Interviewer: The target is a (2Fe-2S)-binding protein from Sphingomonadales, possibly just one domain of it: MTHQSTIESFVAERRLRPICDACVGDYLGLRPEQVAAAANRMARQHALRRFEGRCSGCCTTRIVVEAPLP

The starting design is an antibody Fv: VH: QVQLVQSGAEVKKPGASVKVSCRASGYTFTDYDIHWVRQAPGQGLEWMGWSMPEDGSTNYTQKFQGRVTLTTDTSINTAYMELSRLRPDDTAVYYCARRSFGDSGYELLDPWGQGTLVTVSS VL: QSVLTQPPSASGSPGQSVTISCTGTSNDFGSYNSVSWYQHHPGKAPKLMIYEVSKRPSGVPDRFSGSKSGNTASLTVSGLQAEDEADYYCNSFLDVSTSVFGGGTKLTVL

With residues numbered sequentially along the heavy chain (HC) and light chain (LC), how does it sit?

Designer: All structures and binding effects here are a model's predictions, with no experiment behind them. The antibody spans a target helix and neighbouring strands. On the helix, HC D33 and HC E54 form salt bridges with target R44 and R41, while HC F101 lies against target A36, A37 and N40. On the strands, HC Y106 meets target E52, R62 and I63, and LC Y32 and LC N33 also reach target E52.

Interviewer: What happens with HC R99D and HC G105H, both in CDR-H3?

Designer: The design comes out behind the start in the prediction. HC D99 trades a hydrogen bond to target N40 and an unfavourable proximity to target R44 for a salt bridge with that arginine. HC H105 keeps the backbone bond to target R50 and adds contacts with target C20, D21, A22 and I63. These apparent gains don't explain the setback.

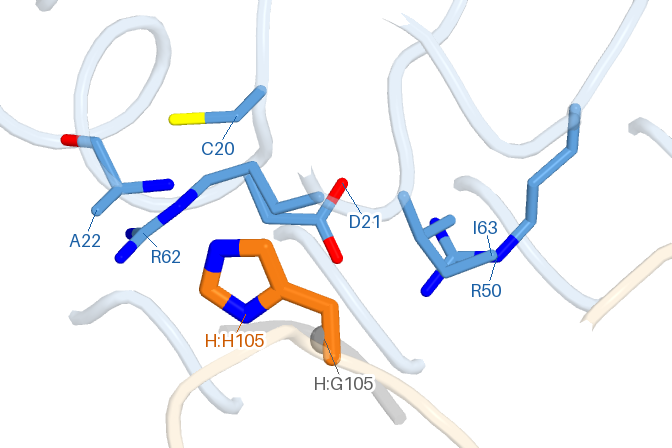
HC G105H is shown near target D21, A22, R50 and I63, with the old side chain gray, the new one orange and the target's residues blue. These views use one predicted model apiece and draw its polar contacts as dashes; some don't hold up in repeat predictions, and the text doesn't count them.

Interviewer: How about HC D31Y in CDR-H1 with LC Y32I in CDR-L1?

Designer: That is expected to hurt badly. Originally, the HC D31 backbone hydrogen-bonds to target R41, and the LC Y32 ring rests against target E52 and I63. The variant cannot be placed reliably on the target, so its contacts are unknown, and either substitution could be responsible.

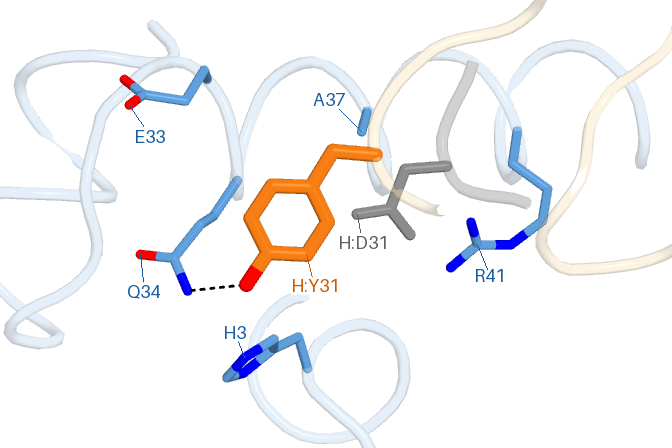
HC D31Y is shown with target E33, Q34, A37 and R41.

Interviewer: And HC Y32I with HC D33Y, neighbours in CDR-H1?

Designer: They are predicted to destabilize the complex severely, leaving no trustworthy binding arrangement. HC Y32 had covered target A37, and HC D33 had paired with target R44. Tyrosine is bulky and uncharged, so losing that salt bridge is a plausible cause, though the isoleucine may contribute.

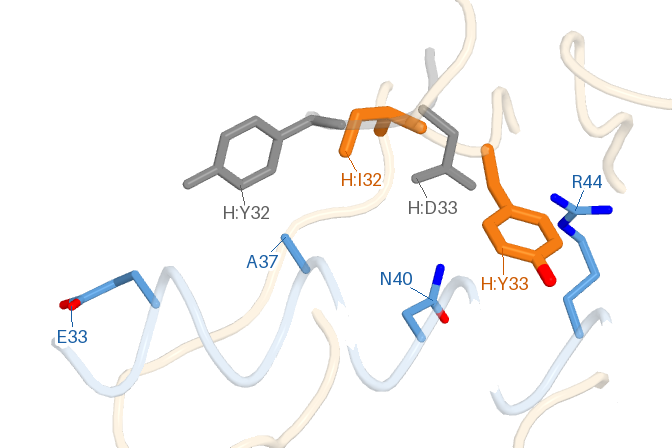
HC Y32I and HC D33Y appear with target E33, A37, N40 and R44.

Interviewer: What about HC D103P in CDR-H3 and LC S99A in CDR-L3?

Designer: This design comes out ahead in the prediction and becomes the running best, so both substitutions carry forward. HC 103 only grazes target R62 before and after, and LC 99 has no lasting target contact either way. Proline restricts the backbone and might steady the loop, but the contacts offer no explanation.

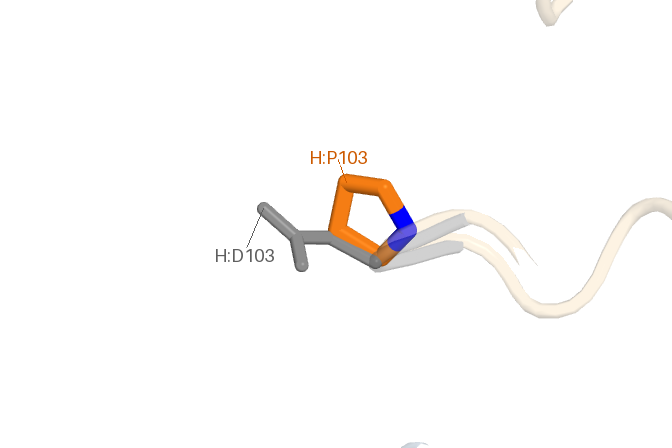
HC D103P is shown with no target residue near enough to draw.

Interviewer: Next, HC M52F in CDR-H2 with LC V96I in CDR-L3?

Designer: The prediction is essentially level, and the running best stands. HC M52 leaned on target R41, whereas phenylalanine leans on target R44. LC I96 loses valine's contacts with target A43 and R44. Elsewhere, HC D31 gains a salt bridge to target R41 and LC N33 loses its bond to target E52, so gains and losses may cancel.

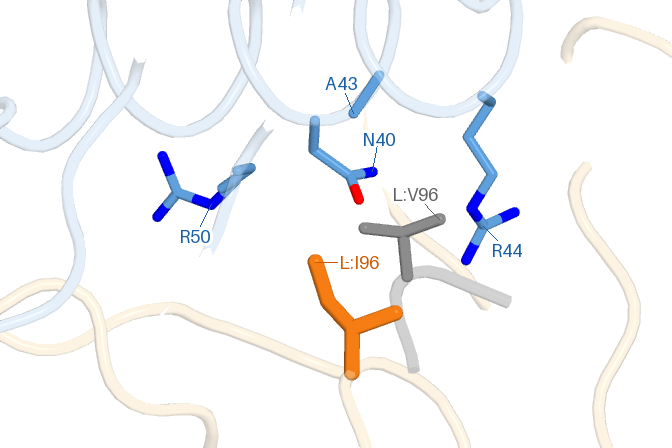
LC V96I is shown beside target N40, A43, R44 and R50.

Interviewer: What do HC F101L and HC Y106K do in CDR-H3?

Designer: They are expected to hurt greatly, and no dependable pose emerges. Two rings go at once: HC F101 from target A36, A37 and N40, and HC Y106 from target E52, R62 and I63. Leucine offers less flat surface, and lysine, although it could pair with target E52, would bring positive charge near target R62.

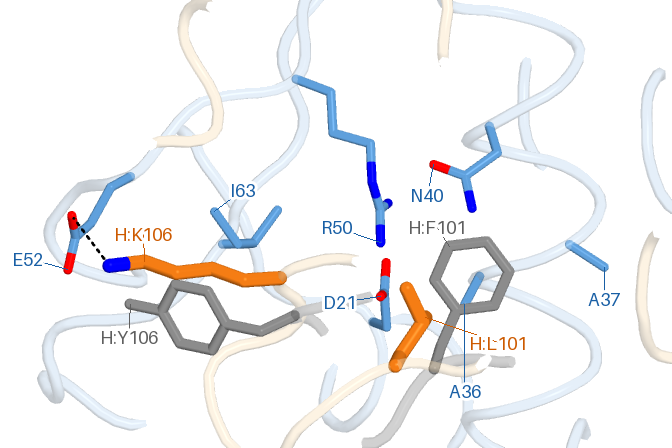
HC F101L and HC Y106K are drawn with target A36, A37, N40, E52 and I63.

Interviewer: And HC Y106F with LC N33D in CDR-L1?

Designer: The pair falls behind the running best in the prediction. Both original side chains hydrogen-bond to target E52. Phenylalanine still touches target E52 and I63, but has no hydroxyl for that bond and loses target R62. LC D33 puts a negative charge beside the glutamate. Target E52 probably prefers hydrogen-bond donors to another acid.

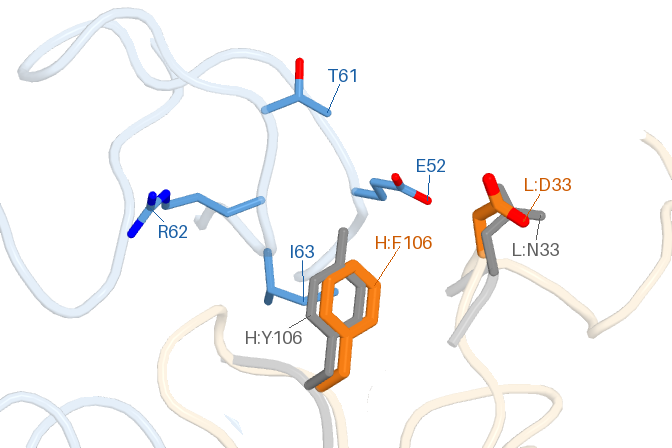
HC Y106F is shown among target E52, T61, R62 and I63.

Interviewer: What follows from HC D31M and HC D33E?

Designer: Strong destabilization of the complex is predicted, with no credible placement. HC D31 had bonded through its backbone to target R41, and HC D33 had bridged to target R44. Glutamate keeps the charge but reaches farther, so exact geometry may matter at HC 33. Alternatively, methionine at HC 31 could be the problem.

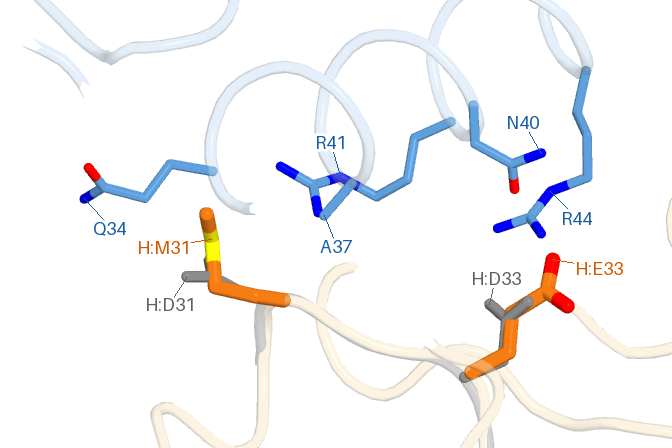
HC D31M and HC D33E, laid onto the earlier design's pose, are shown with target A37, N40, R41 and R44.

Interviewer: How does HC D33T fare with HC Y106M?

Designer: It comes out far behind in the prediction, and its position on the target is uncertain. Threonine lacks aspartate's charge for target R44, and methionine lacks tyrosine's ring and its hydroxyl for target E52. The design plausibly loses its hold on helix and strands together.

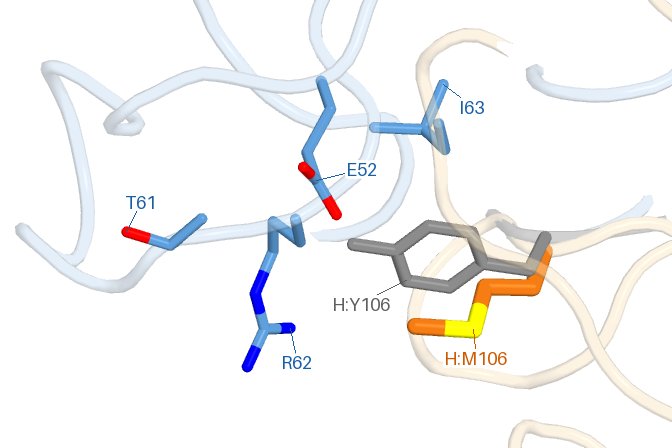
HC Y106M, laid onto the earlier design's pose, appears with target E52, R62 and I63.

Interviewer: What about HC T30G in CDR-H1 with HC Y106Q?

Designer: This is expected to hurt. Glycine gives up threonine's faint contact with target R41. Glutamine retains only target I63 from tyrosine's contacts, losing target E52 and R62. HC Y32 picks up a hydrogen bond to target E33, and LC Y32 reaches target R50, but these apparently don't compensate.

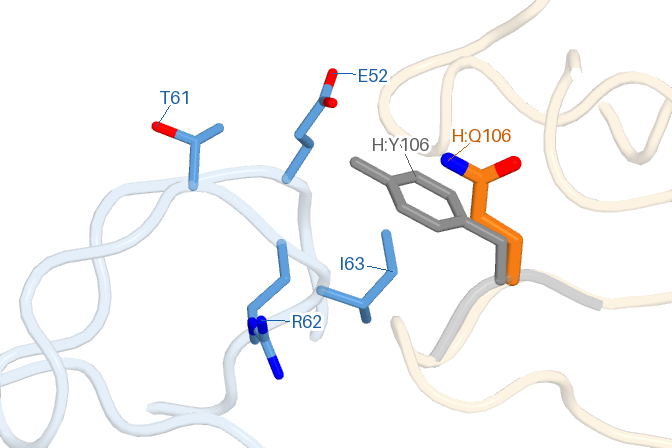
HC Y106Q is shown near target E52, R62 and I63.

Interviewer: And HC W50V in CDR-H2 with HC S104L in CDR-H3?

Designer: Together they are predicted to destabilize the complex. Tryptophan's broad ring lay against target R44, which the small valine no longer holds. HC L104 keeps the backbone bond to target I63 and gains contact with target R62, while HC Y106 loses that same contact. I suspect the missing tryptophan, since aromatic faces suit arginine, but it isn't tested alone.

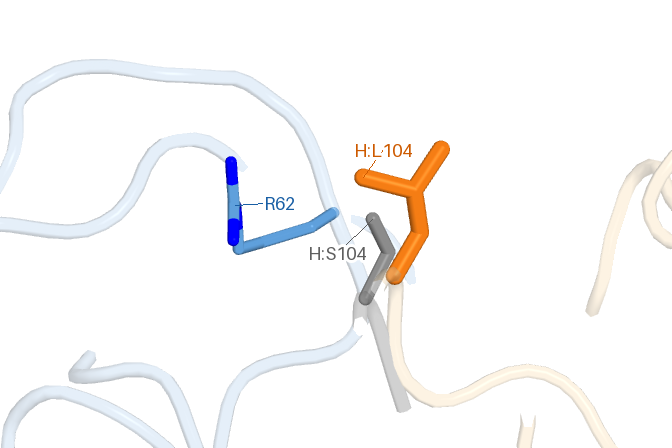
HC S104L is drawn beside target R62.

Interviewer: What happens with HC M52D and HC S104E?

Designer: They are expected to help, and both join the running best. Where methionine simply touched target R41, HC D52 forms salt bridges with target R41 and R44. HC E104 keeps the backbone bond to target I63 and lies along target R62. HC T30 and HC D55 gain hydrogen bonds to target R41 and Q45, although LC N33 loses its bond to target E52. An acid between the arginines is a likely benefit, but the credit belongs to the pair.

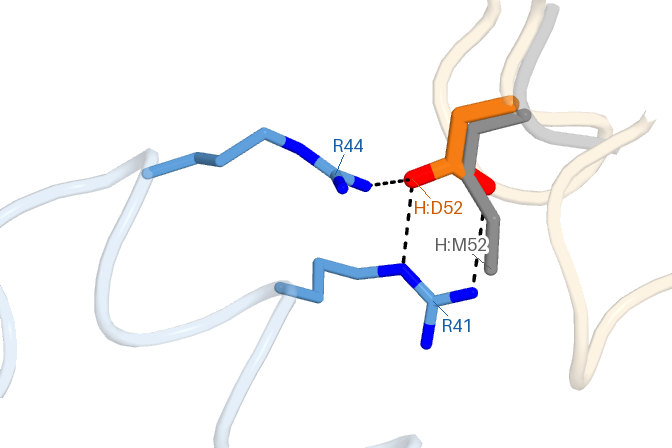
HC M52D is shown with target R41 and R44.

Interviewer: From there, HC D52S with HC Y106T?

Designer: The prediction puts that far behind the running best. Serine only brushes target R41 and R44, so both of its predecessor's salt bridges disappear. Threonine keeps none of tyrosine's contacts with target E52, R62 and I63, and HC E104 also slips off target R62. Short, neutral side chains seem unable to cover these two patches.

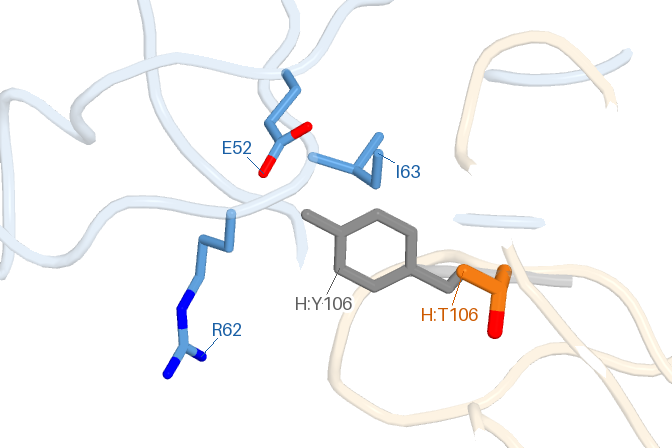
HC Y106T appears with target E52, R62 and I63.

Interviewer: What about HC R99W with HC G105H?

Designer: Destabilization of the complex is predicted. Tryptophan removes the positive charge near target R44 and rests against target N40 and R44, but the antibody shifts. HC H105 loses the backbone bond to target R50 and only skims target I63, while HC F101 leaves target A36 and A37 and gains backbone bonds to target N40 and R50. Both designs containing HC G105H also replace HC R99, so the cost could lie at either position.

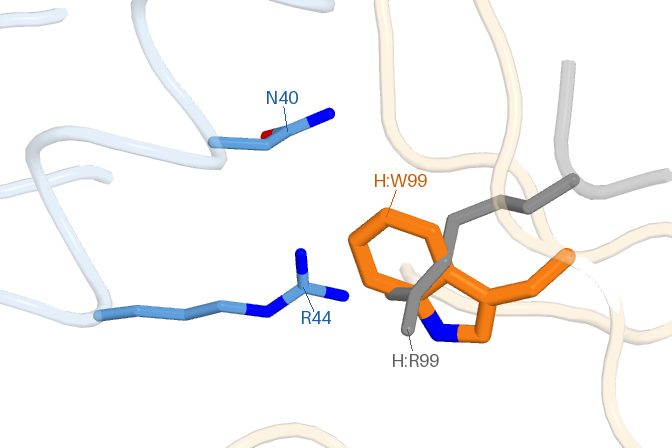
HC R99W is shown next to target N40 and R44.

Interviewer: And HC Y32H with LC S31T in CDR-L1?

Designer: Little change is expected, so neither is kept. Histidine loses tyrosine's contact with target A37, and HC D55 loses its bond to target Q45. LC 31 stays on the fringe of target E52 as either residue. Those lost contacts appear dispensable in this design.

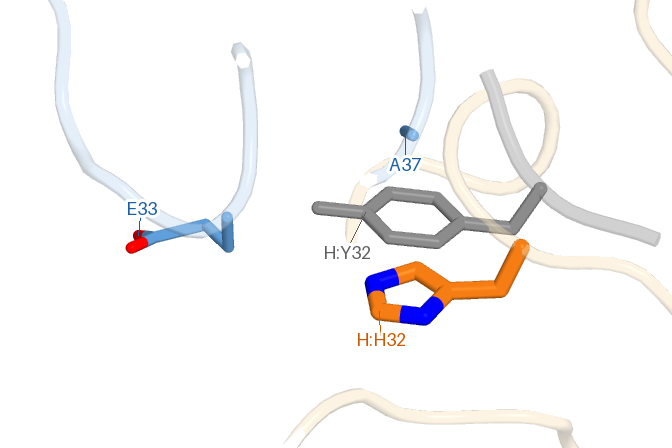
HC Y32H is drawn with target E33 and A37.

Interviewer: How about HC Y32F with HC E107Q in CDR-H3?

Designer: This pair is predicted to stabilize the complex and becomes the running best. Phenylalanine keeps target A37 and adds contact with target E33, while LC V96 gains a backbone bond to target N40. HC 107 hardly meets target N40 in either form. A ring without the hydroxyl may settle better against the helix, though removing the charge at HC 107 could matter too.

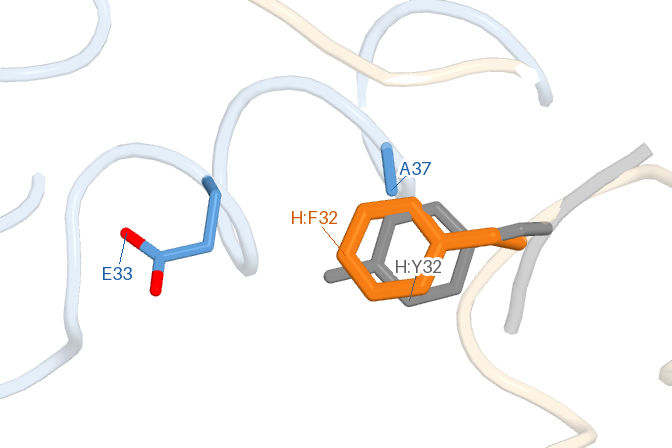
HC Y32F is shown against target E33 and A37.

Interviewer: What do HC E104Y and LC V96N do?

Designer: They come out about even with the running best in the prediction and are not adopted. Tyrosine, like glutamate, lies along target R62 and keeps the backbone bond to target I63. Asparagine preserves the backbone bond to target N40, but swaps valine's contacts with target N40, R44 and R50 for target A43. Backbone bonding may explain this tolerance of different side chains.

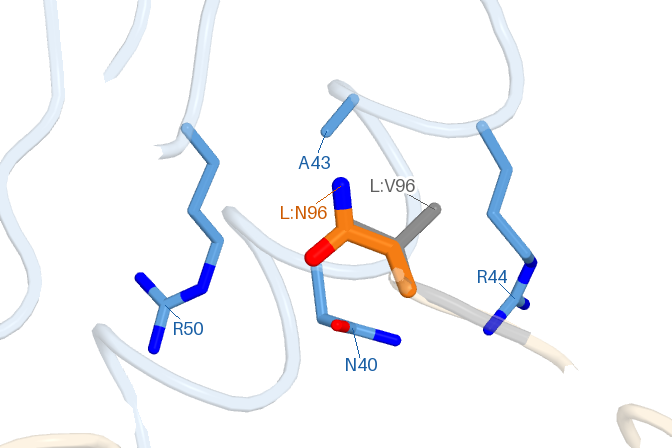
LC V96N appears with target N40, A43, R44 and R50.

Interviewer: And HC F101V with LC S97I in CDR-L3?

Designer: That is expected to hurt substantially. Valine reaches only target A36, where phenylalanine also covered target A37 and N40. HC F32 loses target A37 too, and HC D55 loses target Q45. LC 97 remains at the edge of target R44 either way, which points toward the lost ring as the likelier cause.

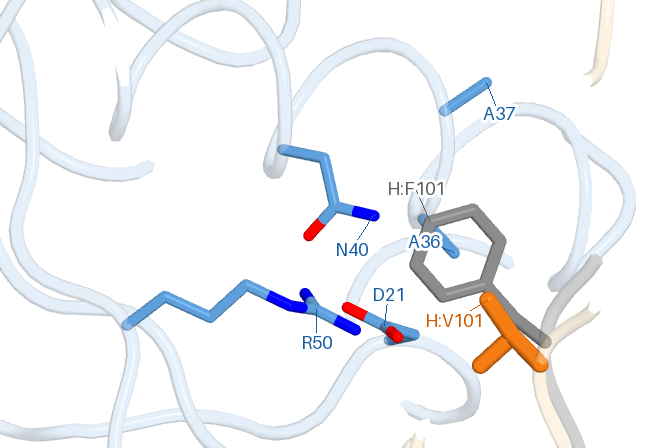
HC F101V is shown with target A36, A37 and N40.

Interviewer: Which design is best overall?

Designer: The one carrying HC Y32F, HC M52D, HC D103P, HC S104E, HC E107Q and LC S99A. It comes out far ahead of the start in the prediction, with a confidently modelled interface.

Its sequence is: VH: QVQLVQSGAEVKKPGASVKVSCRASGYTFTDFDIHWVRQAPGQGLEWMGWSDPEDGSTNYTQKFQGRVTLTTDTSINTAYMELSRLRPDDTAVYYCARRSFGPEGYQLLDPWGQGTLVTVSS VL: QSVLTQPPSASGSPGQSVTISCTGTSNDFGSYNSVSWYQHHPGKAPKLMIYEVSKRPSGVPDRFSGSKSGNTASLTVSGLQAEDEADYYCNSFLDVSTAVFGGGTKLTVL

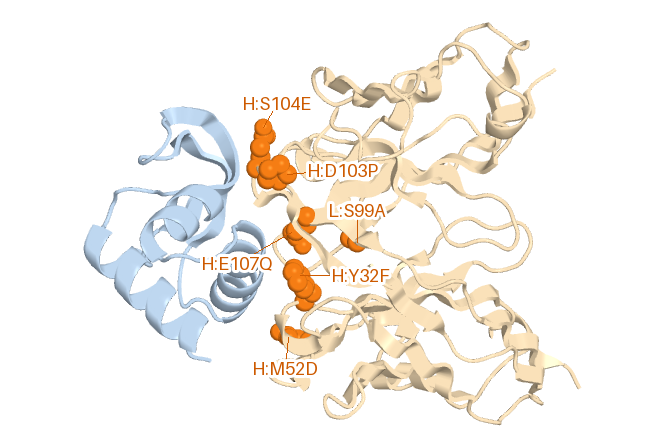
The whole final complex is shown with the target pale blue, the binder pale orange and the side chains that differ from the start as orange spheres.

Interviewer: So what does this target want from a binder?

Designer: The predictions favor aspartates at HC 33 and HC 52 facing the target's R41 and R44 patch, with HC W50 against target R44. They favor phenylalanines at HC 32 and HC 101 over the helix around target A37, and tyrosine at HC 106, whose hydroxyl bonds to target E52 while its ring meets target R62 and I63. The backbones of HC 104 and HC 105 tie CDR-H3 to the strands, and the side chains at HC 104 and LC 96 seem more negotiable.

Because the substitutions come in pairs, these preferences are inferences. The predictions argue against replacing HC D33 or HC Y106, shrinking HC W50 or HC F101, and placing an acid beside target E52. They also advise caution over replacing HC D31, or HC R99 and HC G105 together, even when the new contacts look attractive.